A minibinder for a Thorarchaeota AsnC/Lrp domain

The binder covered an exposed strand, the face of a neighbouring helix and nearby loops on its target, an AsnC/Lrp ligand binding domain-containing transcription regulator from a Thorarchaeota archaeon. All structures and binding outcomes here were computed, not measured.

Target sequence: MSMPIVFVGIKTHPGQSDAVRDALSSREEVRSICKLYAGQYDVVMVIEVPSLEKYHEFVACVLADHEGVIDFESFIAV

Starting binder: NLLVIRWNKEGATLENDDGDEVWMTKSSVDEVFDALGDVADAPDDSTVTIELDDGVTATVTKDDDSLTLELEDDDDTLTITFSLN

Predicted structure:
């Protein structure tokens, strides 16, 4: 697998978008990240990982476990 | 081609460009991604079939420079091909 670039849209609990963005912004995998103030996502990011296995490890360990995250969607070009 | 994965606390739904959708529990998603990694390192023409707890069957096949994931439940079949280059 070449180096996939993945767009991730995140829905956070009310008042948690700063904490979620701050936790994610320190990760090496995150190429860009910002808060949104309208639409279905509260935080959006672009991540770069070396493989689908590393994508899965990142989202499972970092996103899915964060208590401020309700749901998220990944868009992966295959 | 685009793969969309919609995650929540209970599992994930995978969707391909054709609009086929398959839902799986967290543990089933773990098994599928493990199989993708294993088959990526396997010889060409290698195939693995997994019967998941969700009533979903996953088949991962390596062919030359690609991996093909097929997810099949009672109603739908979703196929995604990943480039290894």
């Amino acid at each position: 697998m070449s180096m996939p670039i993945v767009f991730v849209g995140i829905k956070t609990h009310p008042g948690q978008s700063d904490a979620v963005r701050d936790a994610l912004s320190s990760r090496e995998e995150v190429r860009s990240i910002c808060k949104l103030y309208a639409g279905q996502y509260d935080v959006v990011m672009v991540i770069e990982v070396p493989s689908l296995e590393k994508y899965h490890e990142f989202v499972a360990c970092v996103l899915a476990d964060h208590e401020g995250v309700i749901d998220f969607e990944s868009f992966i070009a295959v | 081609n685009l793969l969309v994965i919609r995650w929540n606390k209970e599992g994930a739904t995978l969707e391909n460009d054709d609009g086929d959708e398959v839902w799986m529990t967290k543990s089933s998603v773990d098994e599928v991604f493990d199989a993708l990694g294993d088959v990526a390192d396997a010889p060409d023409d290698s195939t693995v079939t997994i019967e998941l707890d969700d009533g979903v069957t996953a088949t991962v096949t390596k062919d030359d420079d690609s991996l093909t994931l097929e997810l099949e439940d009672d109603d739908d079949t979703l196929t995604i091909t990943f480039s290894l280059n």

The binder's first strand paired with the target through backbone hydrogen bonds to target F72, S74, I76 and V78. Binder F33 lay against L52, Y55 and H56 of the target helix, and binder F82 against target M1, L52 and V78. Each candidate was made from the best design so far, called the parent.

The first candidate changed V to I at position 29, D to S at 30, S to D at 66 and S to P at 83. Given these edits, the binder was predicted to bind about as well as before. Binder S30 lacked the aspartate's hydrogen bond to target H56, and binder K9 and L84 also lost hydrogen bonds. New contacts from binder P83 to target S2 and V78 may have compensated. The parent stayed.

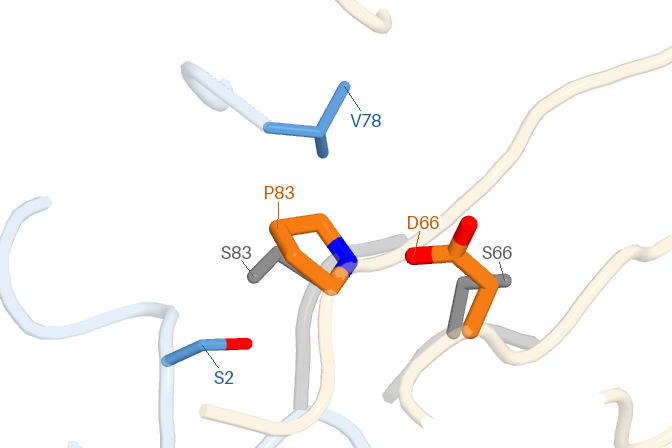
S to P at 83 and S to D at 66 with target S2 and V78, showing old side chains in gray, new ones in orange and target residues in blue. The close-ups each come from a single predicted structure, whose polar contacts are dashed; the text counts only contacts that most of the models share.

Next came W to Q at position 7 and V to L at 29. One would expect this candidate to bind more tightly than the parent. Glutamine kept the backbone bond and packing with target F72 but gave up tryptophan's contacts with target Y55, H56 and V59. The longer leucine rested against target H56, which valine had only grazed, and binder N8 met target D71. These gains may have outweighed the losses, though neither edit was tested alone. This became the parent.

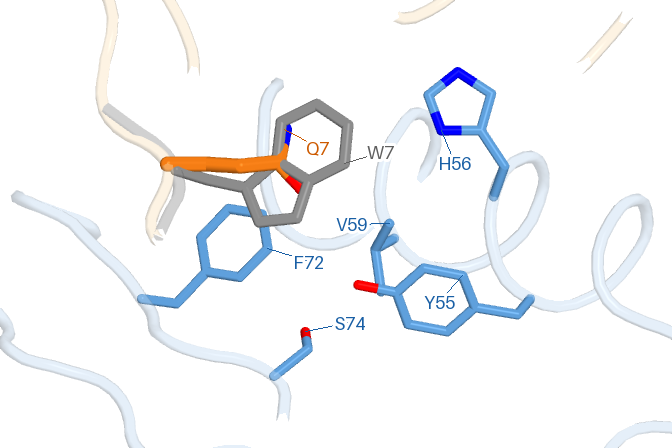
W to Q at 7, with target Y55, H56, V59 and F72.

Setting L to M at position 2, Q to W at 7, L to T at 29 and T to I at 68 against the parent gave a predicted tie. Tryptophan recovered its helix contacts, methionine reached target A77, and threonine replaced packing against target H56 with a hydrogen bond, while binder N8 left target D71. Touching more of the target brought no evident benefit, and the parent was kept.

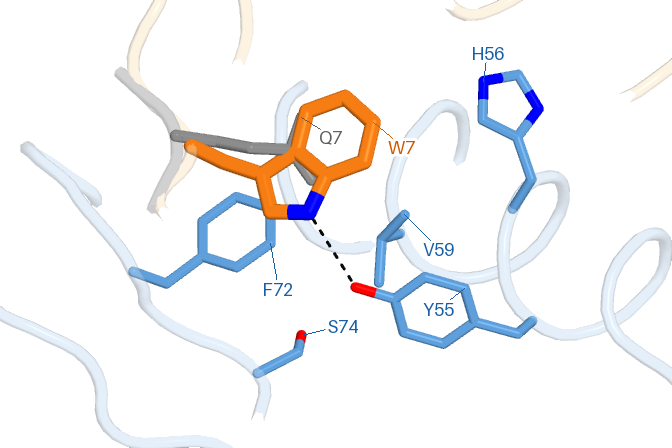
Q to W at 7, with target Y55, H56, V59 and F72.

Together, L to W at position 3, I to T at 5, Q to K at 7 and L to W at 84 were predicted to disfavor complex formation strongly. In the parent, binder L3 and I5 paired with the target strand and lay against its I76. The candidate could not be placed reliably, so it is only an inference that a bulky ring and a polar threonine fitted that hydrophobic spot poorly.

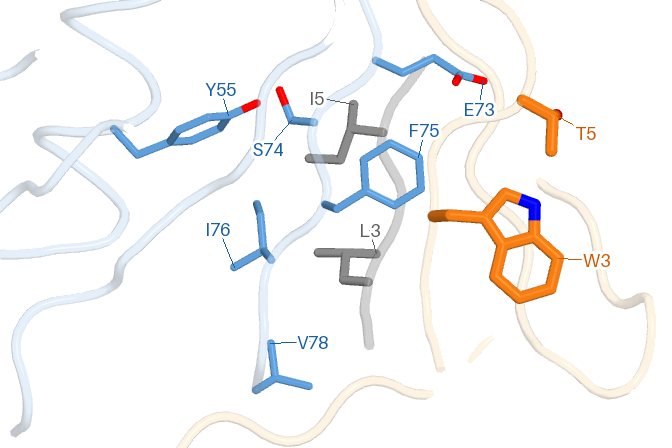
L to W at 3 and I to T at 5, laid onto the parent's pose near target S74, I76 and V78.

With L to F at position 2 and F to L at 33, the binder was predicted to bind worse. Binder F2 added contact with target A77, but L33 held only target H56, losing L52 and Y55, and binder L29 slipped off that histidine. Leucine may have been too small to span the helix face as the ring had.

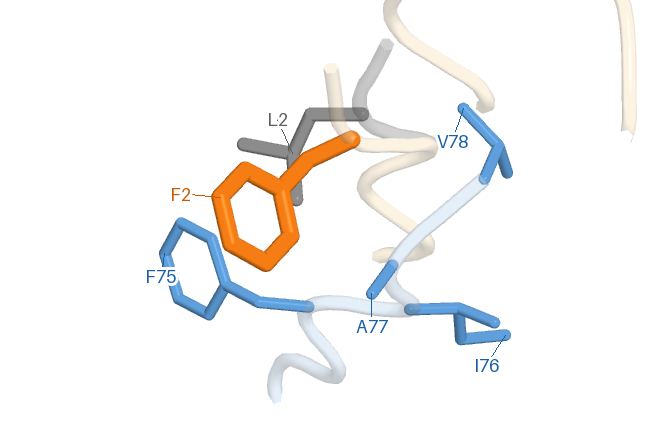
L to F at 2, with target F75, I76 and A77.

One would expect a candidate with N to D at position 1 and L to I at 2 to bind about as tightly as the parent. Aspartate kept the backbone bond to target V78 but lost the packing, while isoleucine added target A77 to the existing F75 and I76 contacts. The parent stayed.

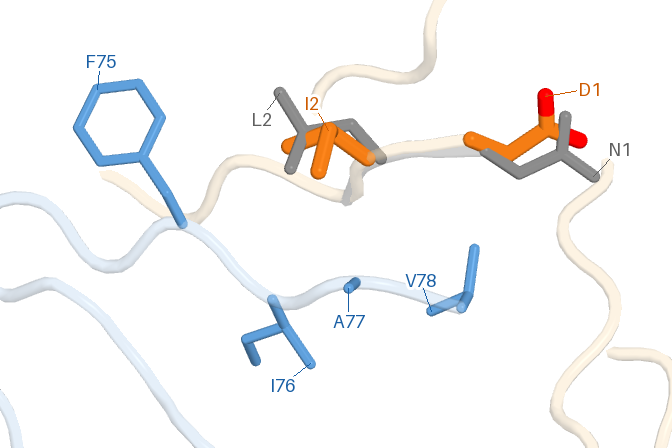
L to I at 2 and N to D at 1, with target F75 through V78.

For I to H at position 5 and R to K at 6 versus the parent, the predicted advantage lay heavily with the parent. Binder I5 had touched target I76, and binder R6 had formed a salt bridge with target E73. No dependable model of the new complex emerged. Since lysine preserves the charge, the polar ring at 5 is the more plausible cause.

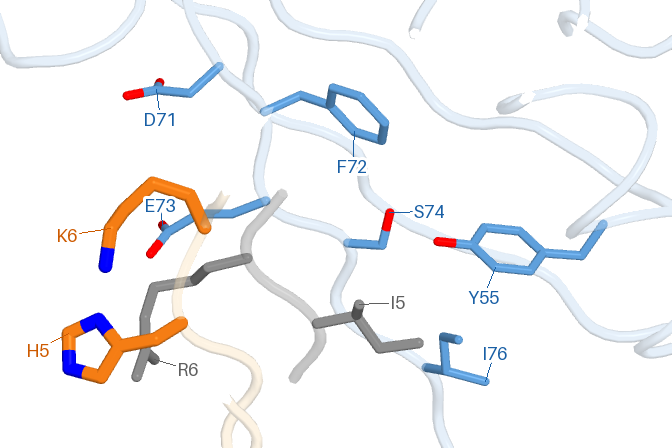
I to H at 5 and R to K at 6, laid onto the parent's pose near target E73, S74 and I76.

Changing T to F at position 81 and F to A at 82 was computed to disfavor complex formation. Alanine still touched target V78 but no longer reached target L52. The new ring at 81 only brushed target V78, as threonine had. Adjacent side chains on a strand point opposite ways, which may be why one ring could not replace the other.

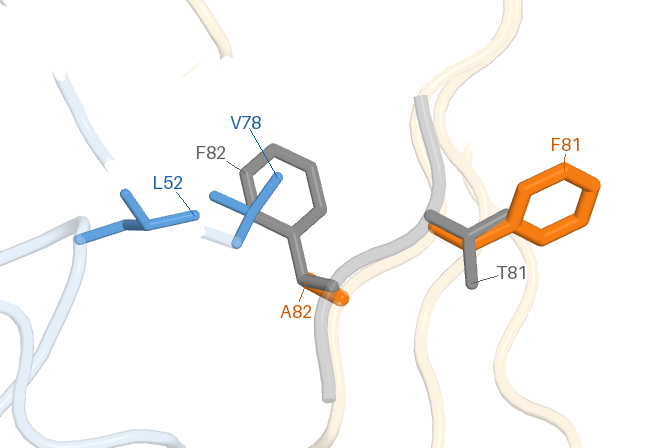
F to A at 82 and T to F at 81, with target L52 and V78.

Given L to I at position 2, E to R at 15, M to L at 24 and D to R at 41, the binder was predicted to bind better. The acidic residues had made no lasting target contact, whereas binder R15 formed a salt bridge with target E73 and binder R41 with target E53. Isoleucine added target A77, and binder L24 stayed out of the interface. Because isoleucine at 2 had already appeared in a tie, charge pairing is the likelier explanation, though it was not isolated. All four edits passed into the new parent.

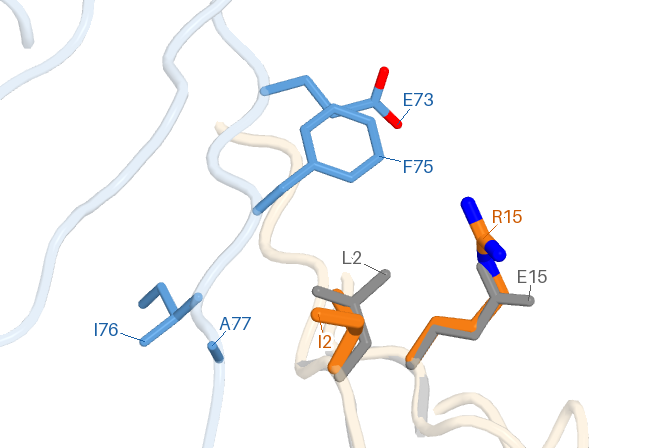
L to I at 2 and E to R at 15, with target E73, F75, I76 and A77.

The next candidate carried I to V at position 2, V to Y at 4, I to T at 5 and F to Y at 33. One would expect it to bind far more weakly than the parent. Valine lost target I76 and A77, and binder Y4 hydrogen bonded to target E73 while binder R15 lost its salt bridge there. Binder T5 and Y33 kept their predecessors' contacts, so any cost of burying their hydroxyls remains conjecture.

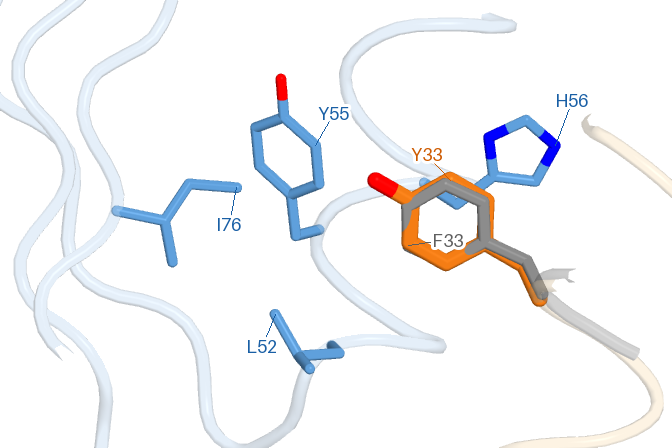
F to Y at 33, with target L52, Y55 and H56.

E to D at position 10 with T to V at 47, compared with the parent, came out as a predicted draw. Neither position engaged the target steadily before or after, and the edits were not kept.

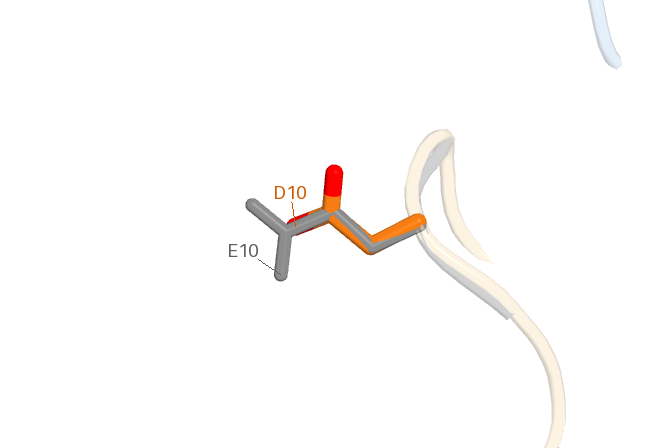
E to D at 10, with no target residue near enough to draw.

N to D at position 1 and D to N at 76 were predicted to leave complex formation essentially unaffected. Binder position 1 held target V78 through its backbone, which either residue can supply, and binder loop position 76 made no lasting contact in either form. The parent stayed.

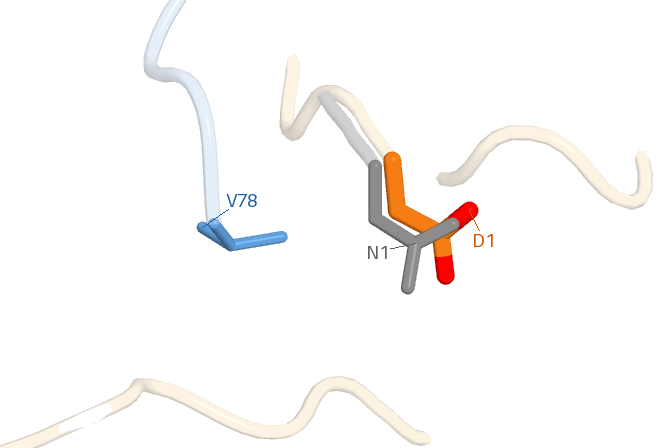
N to D at 1, with target V78.

Given N to Q at position 1, I to L at 5, K to H at 9 and F to E at 33, the binder was expected to bind far worse. Binder K9 had hydrogen bonded to the backbone of target A64 and H66, and binder F33 had covered the target helix. The new contacts were too uncertain to read, but a carboxylate beside target L52 and Y55 would plausibly be costly.

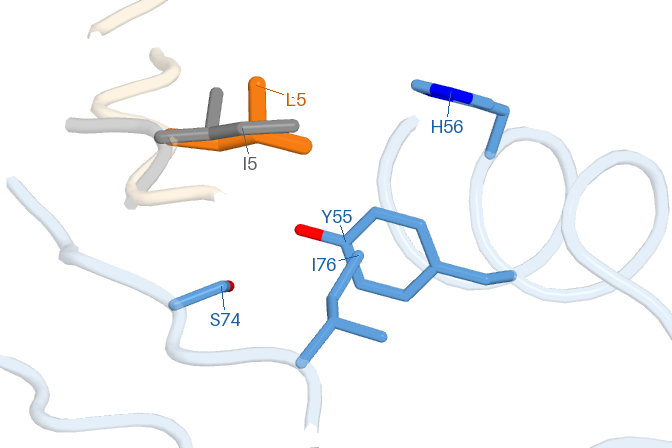
I to L at 5, with target Y55, H56, S74 and I76.

Another candidate paired N to D at position 1 with D to N at 54. One would expect it to bind about as tightly as the parent. The backbone bond to target V78 again survived, and binder position 54, in a loop, had no stable target contact with either side chain. The parent was retained.

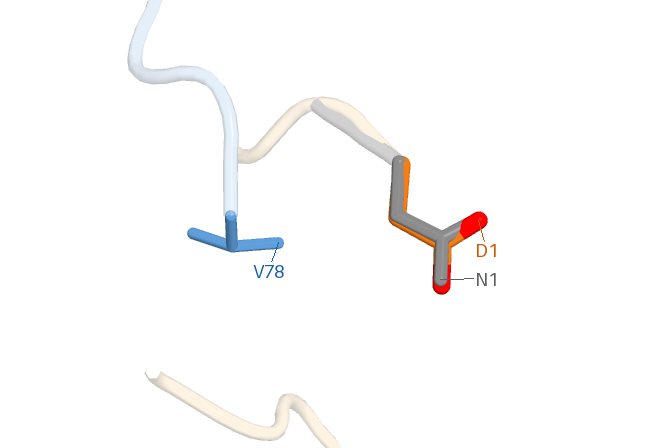
N to D at 1, beside target V78.

For L to I at position 3, F to H at 33, L to I at 84 and N to T at 85, the parent held a large predicted advantage. Histidine gained a hydrogen bond to target H56 but lost target Y55. Binder positions 84 and 85 lost their backbone bonds to target M1 and S2, and binder R15 lost its salt bridge. Binder I3 reached target V78, apparently too little to offset these scattered losses.

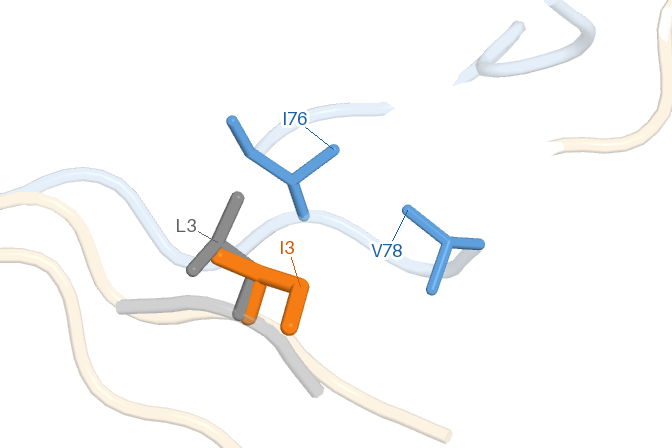
L to I at 3, with target I76 and V78.

L to F at position 3, I to S at 5, F to L at 33 and F to H at 82 were computed to disfavor complex formation greatly. The parent's L3 and I5 had paired with the target strand, and its F33 and F82 had both rested on target L52. The candidate's placement was unreliable, but smaller or more polar residues at 5, 33 and 82 may have disrupted this hydrophobic region. The parent stayed.

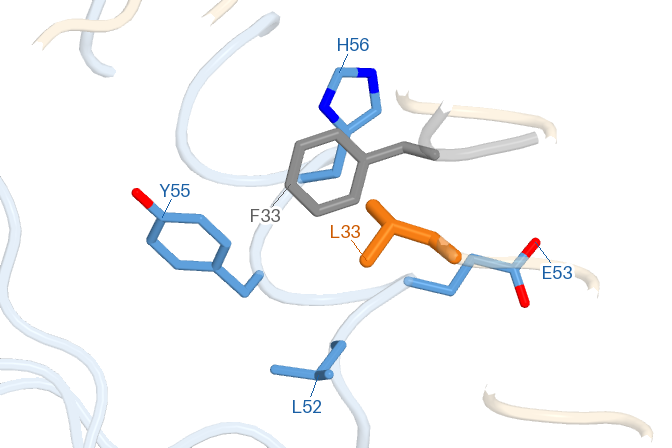
F to L at 33, with target L52, E53, Y55 and H56.

The best design overall was the ninth candidate, predicted to improve on the start. It carried L to I at position 2, W to Q at 7, E to R at 15, M to L at 24, V to L at 29 and D to R at 41.

Final binder: NILVIRQNKEGATLRNDDGDEVWLTKSSLDEVFDALGDVARAPDDSTVTIELDDGVTATVTKDDDSLTLELEDDDDTLTITFSLN

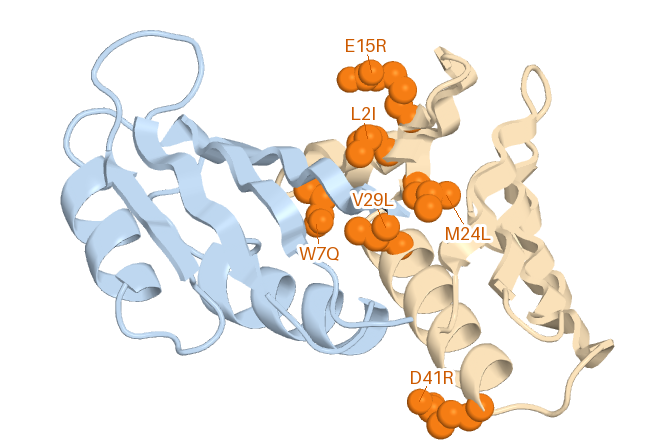
The whole final complex, with the target in pale blue, the binder in pale orange and side chains that differ from the start as orange spheres.

The predictions favored a binder whose positions 1, 3, 5 and 7 paired with the target strand through the backbone, with leucine at 3, isoleucine at 5 and a hydrophobic residue at 2 against target F75. They favored phenylalanine at 33 across target L52, Y55 and H56, and at 82 against target L52 and V78. Gains accompanied glutamine at 7 with leucine at 29, and arginines at 15 and 41 facing target E73 and E53. They argued against replacing binder L3, I5, F33 or F82, particularly with small, polar or charged residues, although each such edit was tested only alongside others.